# Antibody substitutions against a Metamycoplasma YigZ family protein

A tyrosine on a helix, with lysines and a glutamate on the neighbouring turns, marks the site on this target, a YigZ family protein from Metamycoplasma. Beside the helix runs a strand carrying isoleucine, phenylalanine and aspartate. The binder was an antibody Fv. All structures and binding effects here came from a model, and experiments might show otherwise.

Target sequence: MEIIEIKKSKFLPFIFDIQDKSDVKKIYAYLKKEYPKAAHYVSAYIYRNEKNVLCGGFDNDGEPCGGRHILNILEIKKIENKAIFVVRFFGGIKLGSGGLARAFTKAAALLFKN

Starting Fv: VH: DVQLQESGPGLVKPSQSLSLTCSVTGYSIANNYEWNWIRQFPGNKLEWMGYINYDGNTAYNPSLKNRVSITRDTSKNQFFLKLNSVTAEDTARYYCTRLQPFRNYWGQGTLVTVSA VL: DIVMTQSQKFMSTSVGDRVSITCKASQNINSRLAWYQQKPGQSPKLLIYSADIRNTGVPDRFTGSGSGTDFTLTINNMKSEDLADYFCQQYDKKPLTFGAGTKLELK

A model of the two together, with the target as the first chain:
């Protein structure tokens, strides 16, 4: 798996198929058990519900930013019925909001390289 | 939706090689995940045989003692199992799988009988 | 290799019962355990992952519990469609390994 490492923080991207928001909650619980030492589990998602209505959102999971930037990727690429998570391990050096936004964006973008 | 389907000969003679194909639709095997072979013996015991990863790397169950190889053709979205020097103990139902815990996918399985 | 032990090969039960199927790992696997249901002629179906998280579409009468080495699948209010083989599977380390299975039967 390709990851982003910046100032010793590691950003691990994951993409999942989902049918609804309850799947997003299950993925969050799964990733917390898989990567229990990670600092944050930032996410964004888009799905169509049973009434064919488009639903979406993001969760910064305590980061000041990141989730909106990941959601933008899903929206621009017109991706539906997916959730993206970026799991962050803190490296001991703060990145600031601009650096964080770029790190989360770069990490999520790795899922769509070639 | 992702679908996996096994195909290959149902009968193989002892000492020959078993060869199976997994055809995948709905997802590129080169995009992500580990693409596995699992077999189920008479009596229901399940054994993981190995995988080929999305980047082409492989890992195998040491219990198979280097008899197993897994390859792929990404242009056909297929991956393959080869098991050498088979005996009657290799008689099993063979499944191809993607084992993502919240969205895992199994083929229907194909029965392979090793008999003279 | 991590050995997964399901000490009960068969369990006799009745509709409406509470049934508990156990699985023991030979070493700590944290919560990296899945439970599968398999009916005759079918592929295994994922019920539970991460020891206690129900897969989508699995009825809430199925619950998983445990961590480390000792794990339990519990079926509350057993139904006739729950008669099947049940397997635990660890995914902490390769090779992936399965329990030998527990078959639920009617009394």

Heavy and light chain residues carry the prefixes H: and L:, and unprefixed residues belong to the target. Numbering is sequential along each chain. Each mutant was built on and compared with the current lead, initially the starting Fv.

## L:Ser50Asp

Predicted binding was far weaker with L:Ser50Asp. The serine, in CDR-L2, had hydrogen-bonded to Lys33 through its backbone, but the mutant could not be placed reliably on the target. Aspartate might seem a natural partner for lysine, yet L:Asp52 already filled that role, and another negative charge so close may have disturbed the loop.

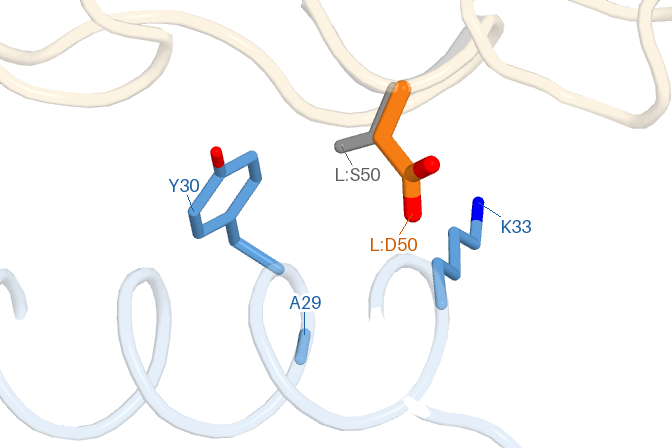
L:Ser50Asp laid onto the earlier pose near Ala29, Tyr30 and Lys33, with the old side chain gray, the new one orange and target residues blue. Only one of the repeated predictions is pictured each time, with dashes for its possible hydrogen bonds; the text goes by what most predictions agree on, which may be fewer bonds.

## H:Phe102Gly

The H:Phe102Gly mutant was much less likely to bind, by the model. The CDR-H3 phenylalanine had rested against Phe16 and Ile27, and no dependable complex emerged without it. Glycine probably left this hydrophobic patch uncovered and made the loop more flexible.

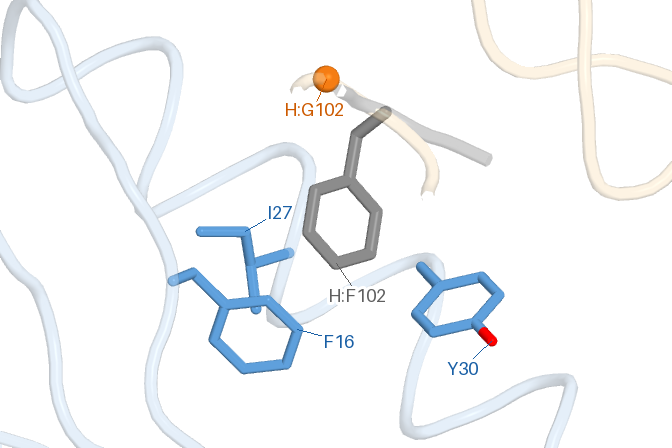
H:Phe102Gly laid onto the earlier pose beside Phe16, Ile27 and Tyr30.

## L:Arg32Lys + L:Arg54Tyr

Together, L:Arg32Lys + L:Arg54Tyr were predicted to bind far worse. L:Arg32 in CDR-L1 had held Glu34 by a salt bridge and a hydrogen bond to its main chain, while the backbone of L:Arg54 in CDR-L2 had bonded to Lys26. The mutant's position was uncertain. Lysine keeps the charge without arginine's broad hydrogen-bonding group, but either substitution could have been responsible.

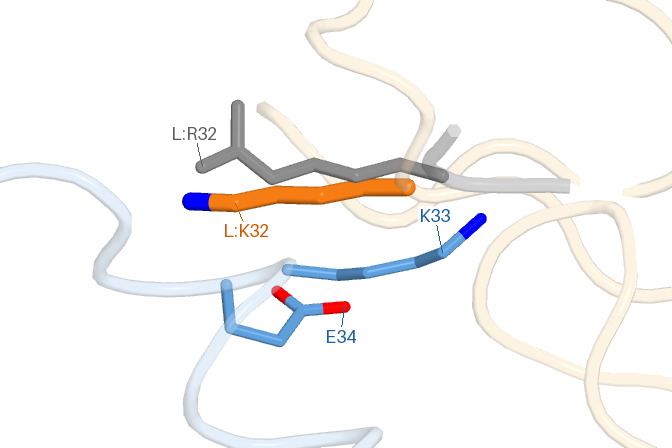
L:Arg32Lys with Lys33 and Glu34.

## L:Ser50Asp + L:Ile53Trp

With L:Ser50Asp + L:Ile53Trp, predicted binding dropped sharply, and the model found no convincing arrangement. L:Ile53 had lain against Lys26 and Ala29, where tryptophan might be too bulky. However, the aspartate alone had caused a large loss, so this mutant revealed little about position 53.

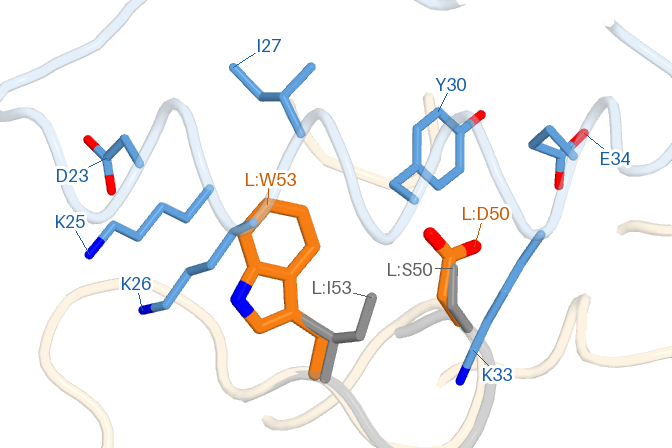
L:Ser50Asp + L:Ile53Trp laid onto the earlier pose near Lys26, Tyr30 and Lys33.

## H:Asn53Asp + H:Phe102Val

Predicted binding was about the same with H:Asn53Asp + H:Phe102Val, and the pair was not kept. Position 53 in CDR-H2 made no lasting contact with either side chain. Valine at 102 lost Phe16 but still touched Ile27, suggesting that a smaller hydrophobic residue could serve where glycine had not.

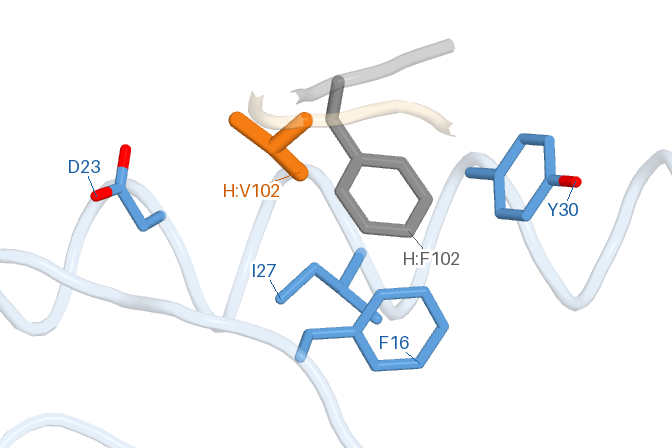
H:Phe102Val among Phe16, Asp23, Ile27 and Tyr30.

## L:Asp52Thr

By the model, L:Asp52Thr made the Fv far less likely to bind. The CDR-L2 aspartate had formed a salt bridge with Lys33, which neutral threonine cannot do. The mutant had no reliable placement, suggesting that this charge pair helped anchor the light chain.

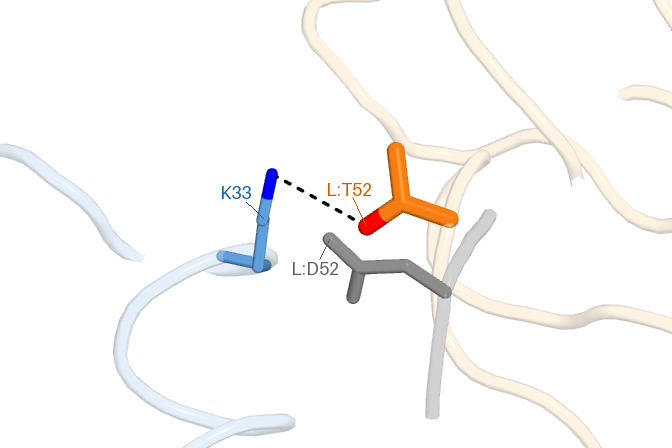
L:Asp52Thr beside Lys33.

## H:Tyr33Arg + L:Arg32Ile

The mutant H:Tyr33Arg + L:Arg32Ile was predicted to bind much worse, and its orientation was unresolved. H:Tyr33 in CDR-H1 had hydrogen-bonded to the backbone of Ile15, and isoleucine at L:32 could not pair with Glu34. Both mutants lacking L:Arg32 fared badly, which hinted at its importance, although each carried a second substitution.

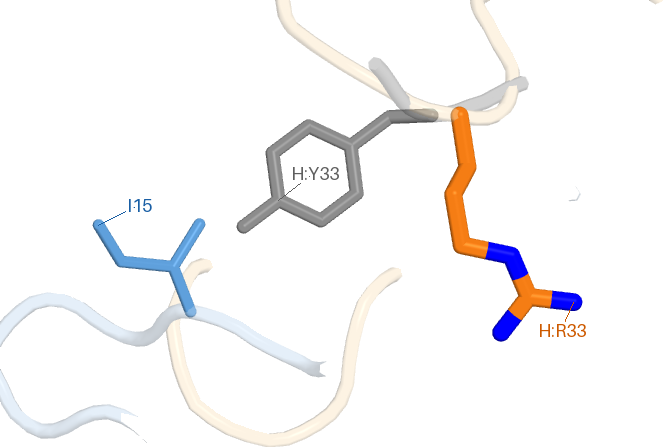
H:Tyr33Arg laid onto the earlier pose near Ile15.

## H:Asn32His

H:Asn32His strengthened predicted binding, and this mutant became the current lead. The CDR-H1 asparagine had only grazed Ile15. Histidine settled against it and hydrogen-bonded to the backbone of Leu111. Its flat, polar ring plausibly suited a spot where hydrophobic side chains lay beside exposed main chain.

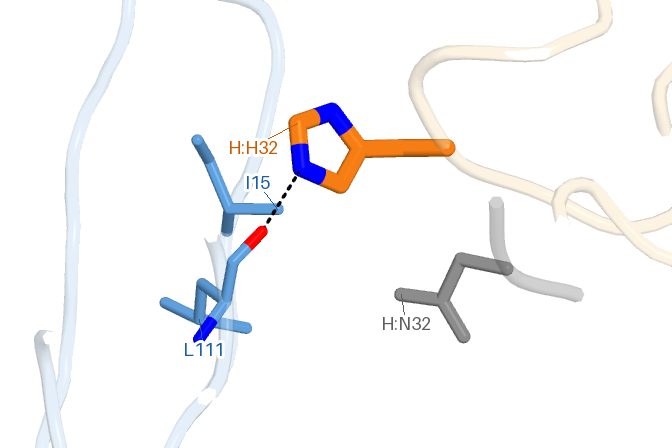
H:Asn32His with Ile15 and Leu111.

## L:Tyr49Trp

The L:Tyr49Trp mutant was predicted to bind worse and was set aside. This framework position, just before CDR-L2, touched Tyr30 with either ring. The larger indole gained no new partner, but the contacts did not explain the loss.

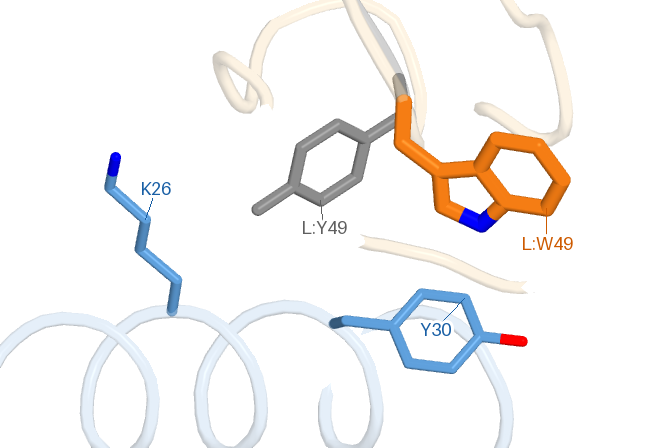
L:Tyr49Trp near Lys26 and Tyr30.

## H:Arg103Ser + L:Asp52Trp

Predicted binding became far weaker with H:Arg103Ser + L:Asp52Trp, and no trustworthy complex formed. H:Arg103 in CDR-H3 had lain along Asp17, hydrogen-bonded to Gln19 and formed a salt bridge with Asp23. The tryptophan removed the charge facing Lys33. Given the result for L:Asp52Thr, that loss may have been enough by itself.

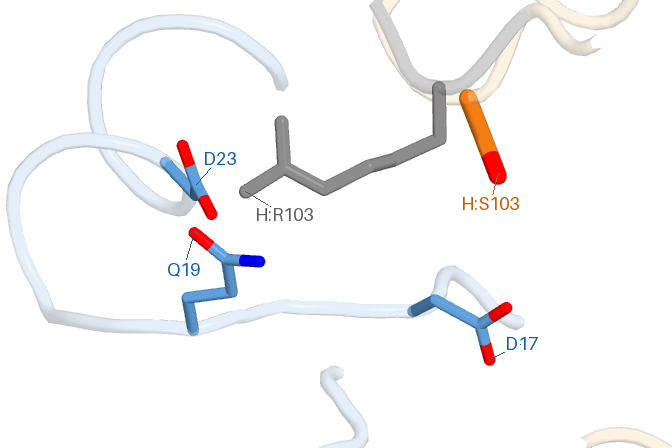
H:Arg103Ser laid onto the earlier pose near Asp17, Gln19 and Asp23.

## H:Tyr27Gln + H:Phe102Pro

Combining H:Tyr27Gln + H:Phe102Pro gave a mutant more likely to bind, by the model, and it became the current lead. In CDR-H1, position 27 traded a contact with Lys82 for a hydrogen bond to Asp17. Proline at 102 kept Phe16 and Ile27 and also reached Asp23, perhaps stiffening the loop while covering the patch. H:His32 now leaned on Leu111 instead of bonding to its backbone. Neither substitution was tested alone, so the gain belonged to the pair.

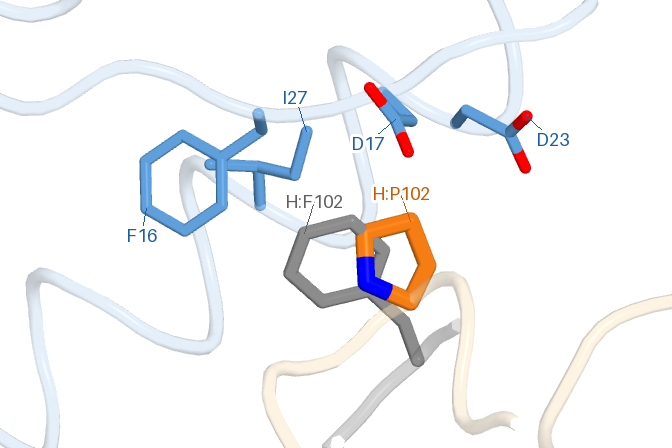
H:Phe102Pro among Phe16, Asp17, Asp23 and Ile27.

## L:Tyr49Trp

On this lead, L:Tyr49Trp was predicted to bind far worse. The tyrosine had still rested against Tyr30, whereas the tryptophan mutant could not be positioned with any certainty. The surrounding loops may not have accommodated the larger ring.

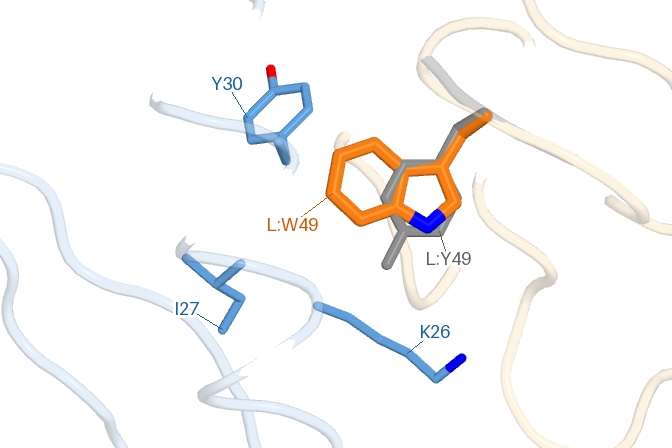
L:Tyr49Trp laid onto the earlier pose near Lys26, Ile27 and Tyr30.

## H:Arg103Thr

H:Arg103Thr left predicted binding essentially unchanged and was not adopted. Threonine stayed against Asp17 but gave up Gln19 and the Asp23 salt bridge, while H:His32 regained its bond to the Leu111 backbone. The arginine's charge therefore seemed dispensable, which pointed further toward L:Asp52Trp as the cause of the earlier loss.

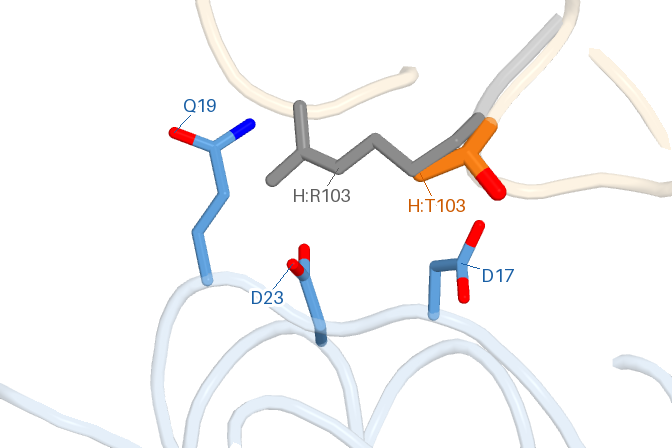
H:Arg103Thr with Asp17, Gln19 and Asp23.

## H:Tyr33Val + L:Tyr91Asn

The pair H:Tyr33Val + L:Tyr91Asn was about as likely to bind as the current lead, by the model, and was not carried forward. Valine lost the hydrogen bond that H:Tyr33 now made to Asp17, and asparagine in CDR-L3 lost faint contacts with Tyr30 and Glu34. H:Arg103 also slipped off Asp17. In possible compensation, H:His32 bonded to the Leu111 backbone and L:Ile53 reached Lys33. Neither tyrosine appeared essential here.

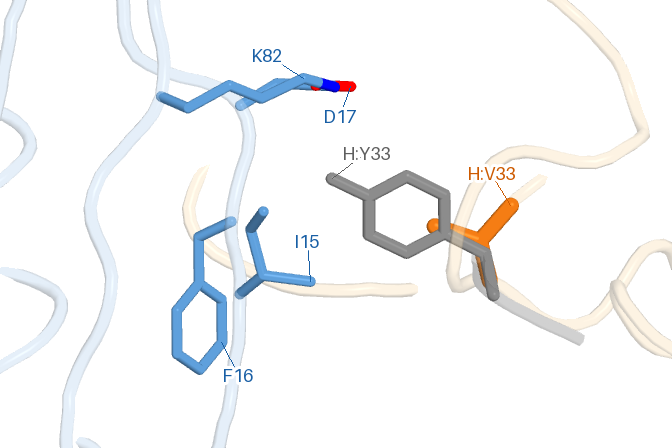
H:Tyr33Val near Ile15, Phe16, Asp17 and Lys82.

## H:Asn104Glu + L:Tyr49Trp

With H:Asn104Glu + L:Tyr49Trp, predicted binding was stronger, and the mutant became the current lead. Tryptophan now spanned Lys26, Ile27 and Tyr30, while position 104 in CDR-H3 had no steady target contact before or after. H:Arg103 gained Ile18 but lost its Asp23 salt bridge, H:Pro101 left Tyr30, and L:Arg32 lost its bond to the Glu34 backbone.

Tryptophan alone had been very unfavorable on the same lead, so the glutamate evidently changed its effect. It may have shifted CDR-H3 enough to make room for the indole.

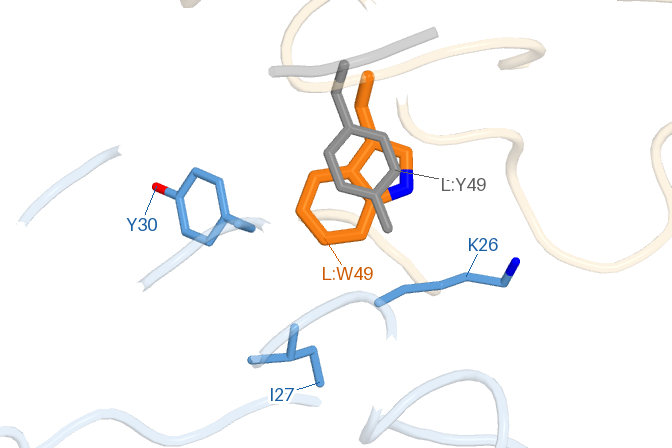
L:Tyr49Trp with Lys26, Ile27 and Tyr30.

## H:His32Asn + L:Trp49Tyr

Restoring the original residues with H:His32Asn + L:Trp49Tyr weakened predicted binding, so the current lead stood. Asparagine touched Ile15 and bonded to the Leu111 backbone, but lacked histidine's packing with Leu111 and Phe112. Tyrosine reached only Tyr30. H:Gln27 and H:Tyr33 lost their bonds to Asp17, although H:Tyr105 gained one, H:Tyr33 returned to the Ile15 backbone and H:Pro101 to Tyr30. Reduced hydrophobic coverage was a plausible cause, but the two effects could not be separated.

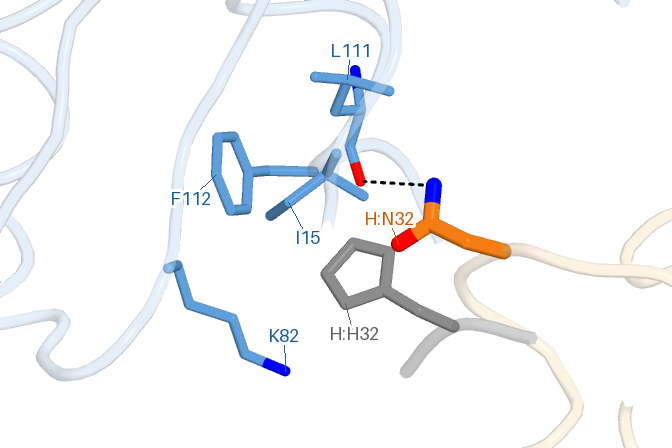
H:His32Asn near Ile15, Lys82, Leu111 and Phe112.

## L:Tyr91Trp

The L:Tyr91Trp mutant was predicted to bind better and became the current lead. Both rings at this CDR-L3 position only brushed Tyr30, so target contacts did not account for the gain. The indole may have supported neighbouring loops.

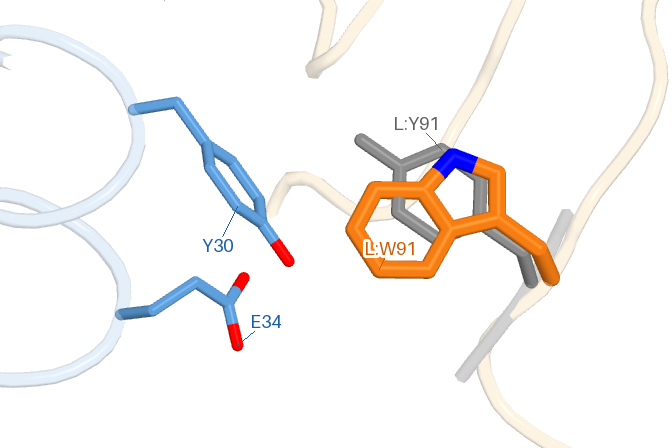
L:Tyr91Trp near Tyr30 and Glu34.

## The final Fv

The best design carried H:Tyr27Gln + H:Asn32His + H:Asn104Glu + H:Phe102Pro + L:Tyr49Trp + L:Tyr91Trp. It was predicted to bind far better than the starting Fv, with a confidently modelled interface.

Final Fv: VH: DVQLQESGPGLVKPSQSLSLTCSVTGQSIANHYEWNWIRQFPGNKLEWMGYINYDGNTAYNPSLKNRVSITRDTSKNQFFLKLNSVTAEDTARYYCTRLQPPREYWGQGTLVTVSA VL: DIVMTQSQKFMSTSVGDRVSITCKASQNINSRLAWYQQKPGQSPKLLIWSADIRNTGVPDRFTGSGSGTDFTLTINNMKSEDLADYFCQQWDKKPLTFGAGTKLELK

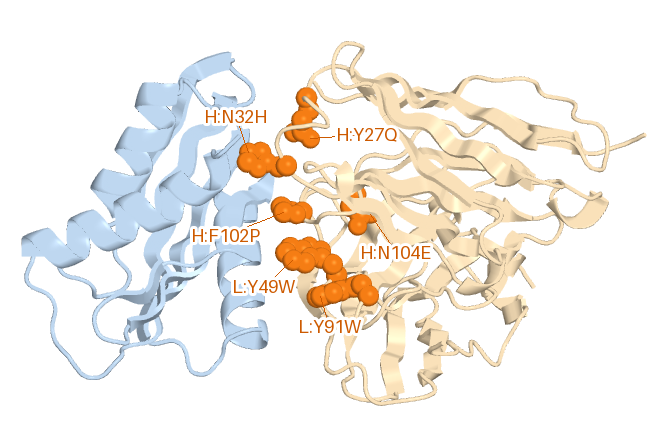
The whole final complex, with the target pale blue, the binder pale orange and side chains that differ from the start as orange spheres.

## What this target wants from a binder

Along the helix, the predictions favored serine at L:50 and aspartate at L:52 facing Lys33, and probably arginine at L:32 facing Glu34. L:Ile53 lay along the same face. Tryptophan at L:49 covered Lys26, Ile27 and Tyr30, but was favored only alongside H:Glu104. Tryptophan was also preferred at L:91, for unclear reasons.

On the heavy chain, the predictions favored histidine at H:32 against Ile15, Leu111 and Phe112, and a nonpolar side chain at H:102 over Phe16 and Ile27. The best design used proline there, introduced with H:Gln27. That glutamine joined H:Tyr33 and H:Arg98 as polar partners for Asp17, although H:Tyr33 and H:Arg103 appeared replaceable.

The substitutions to avoid, by these predictions, were aspartate at L:50, loss of the charge at L:52, glycine at H:102, and tryptophan at L:49 without the accompanying glutamate.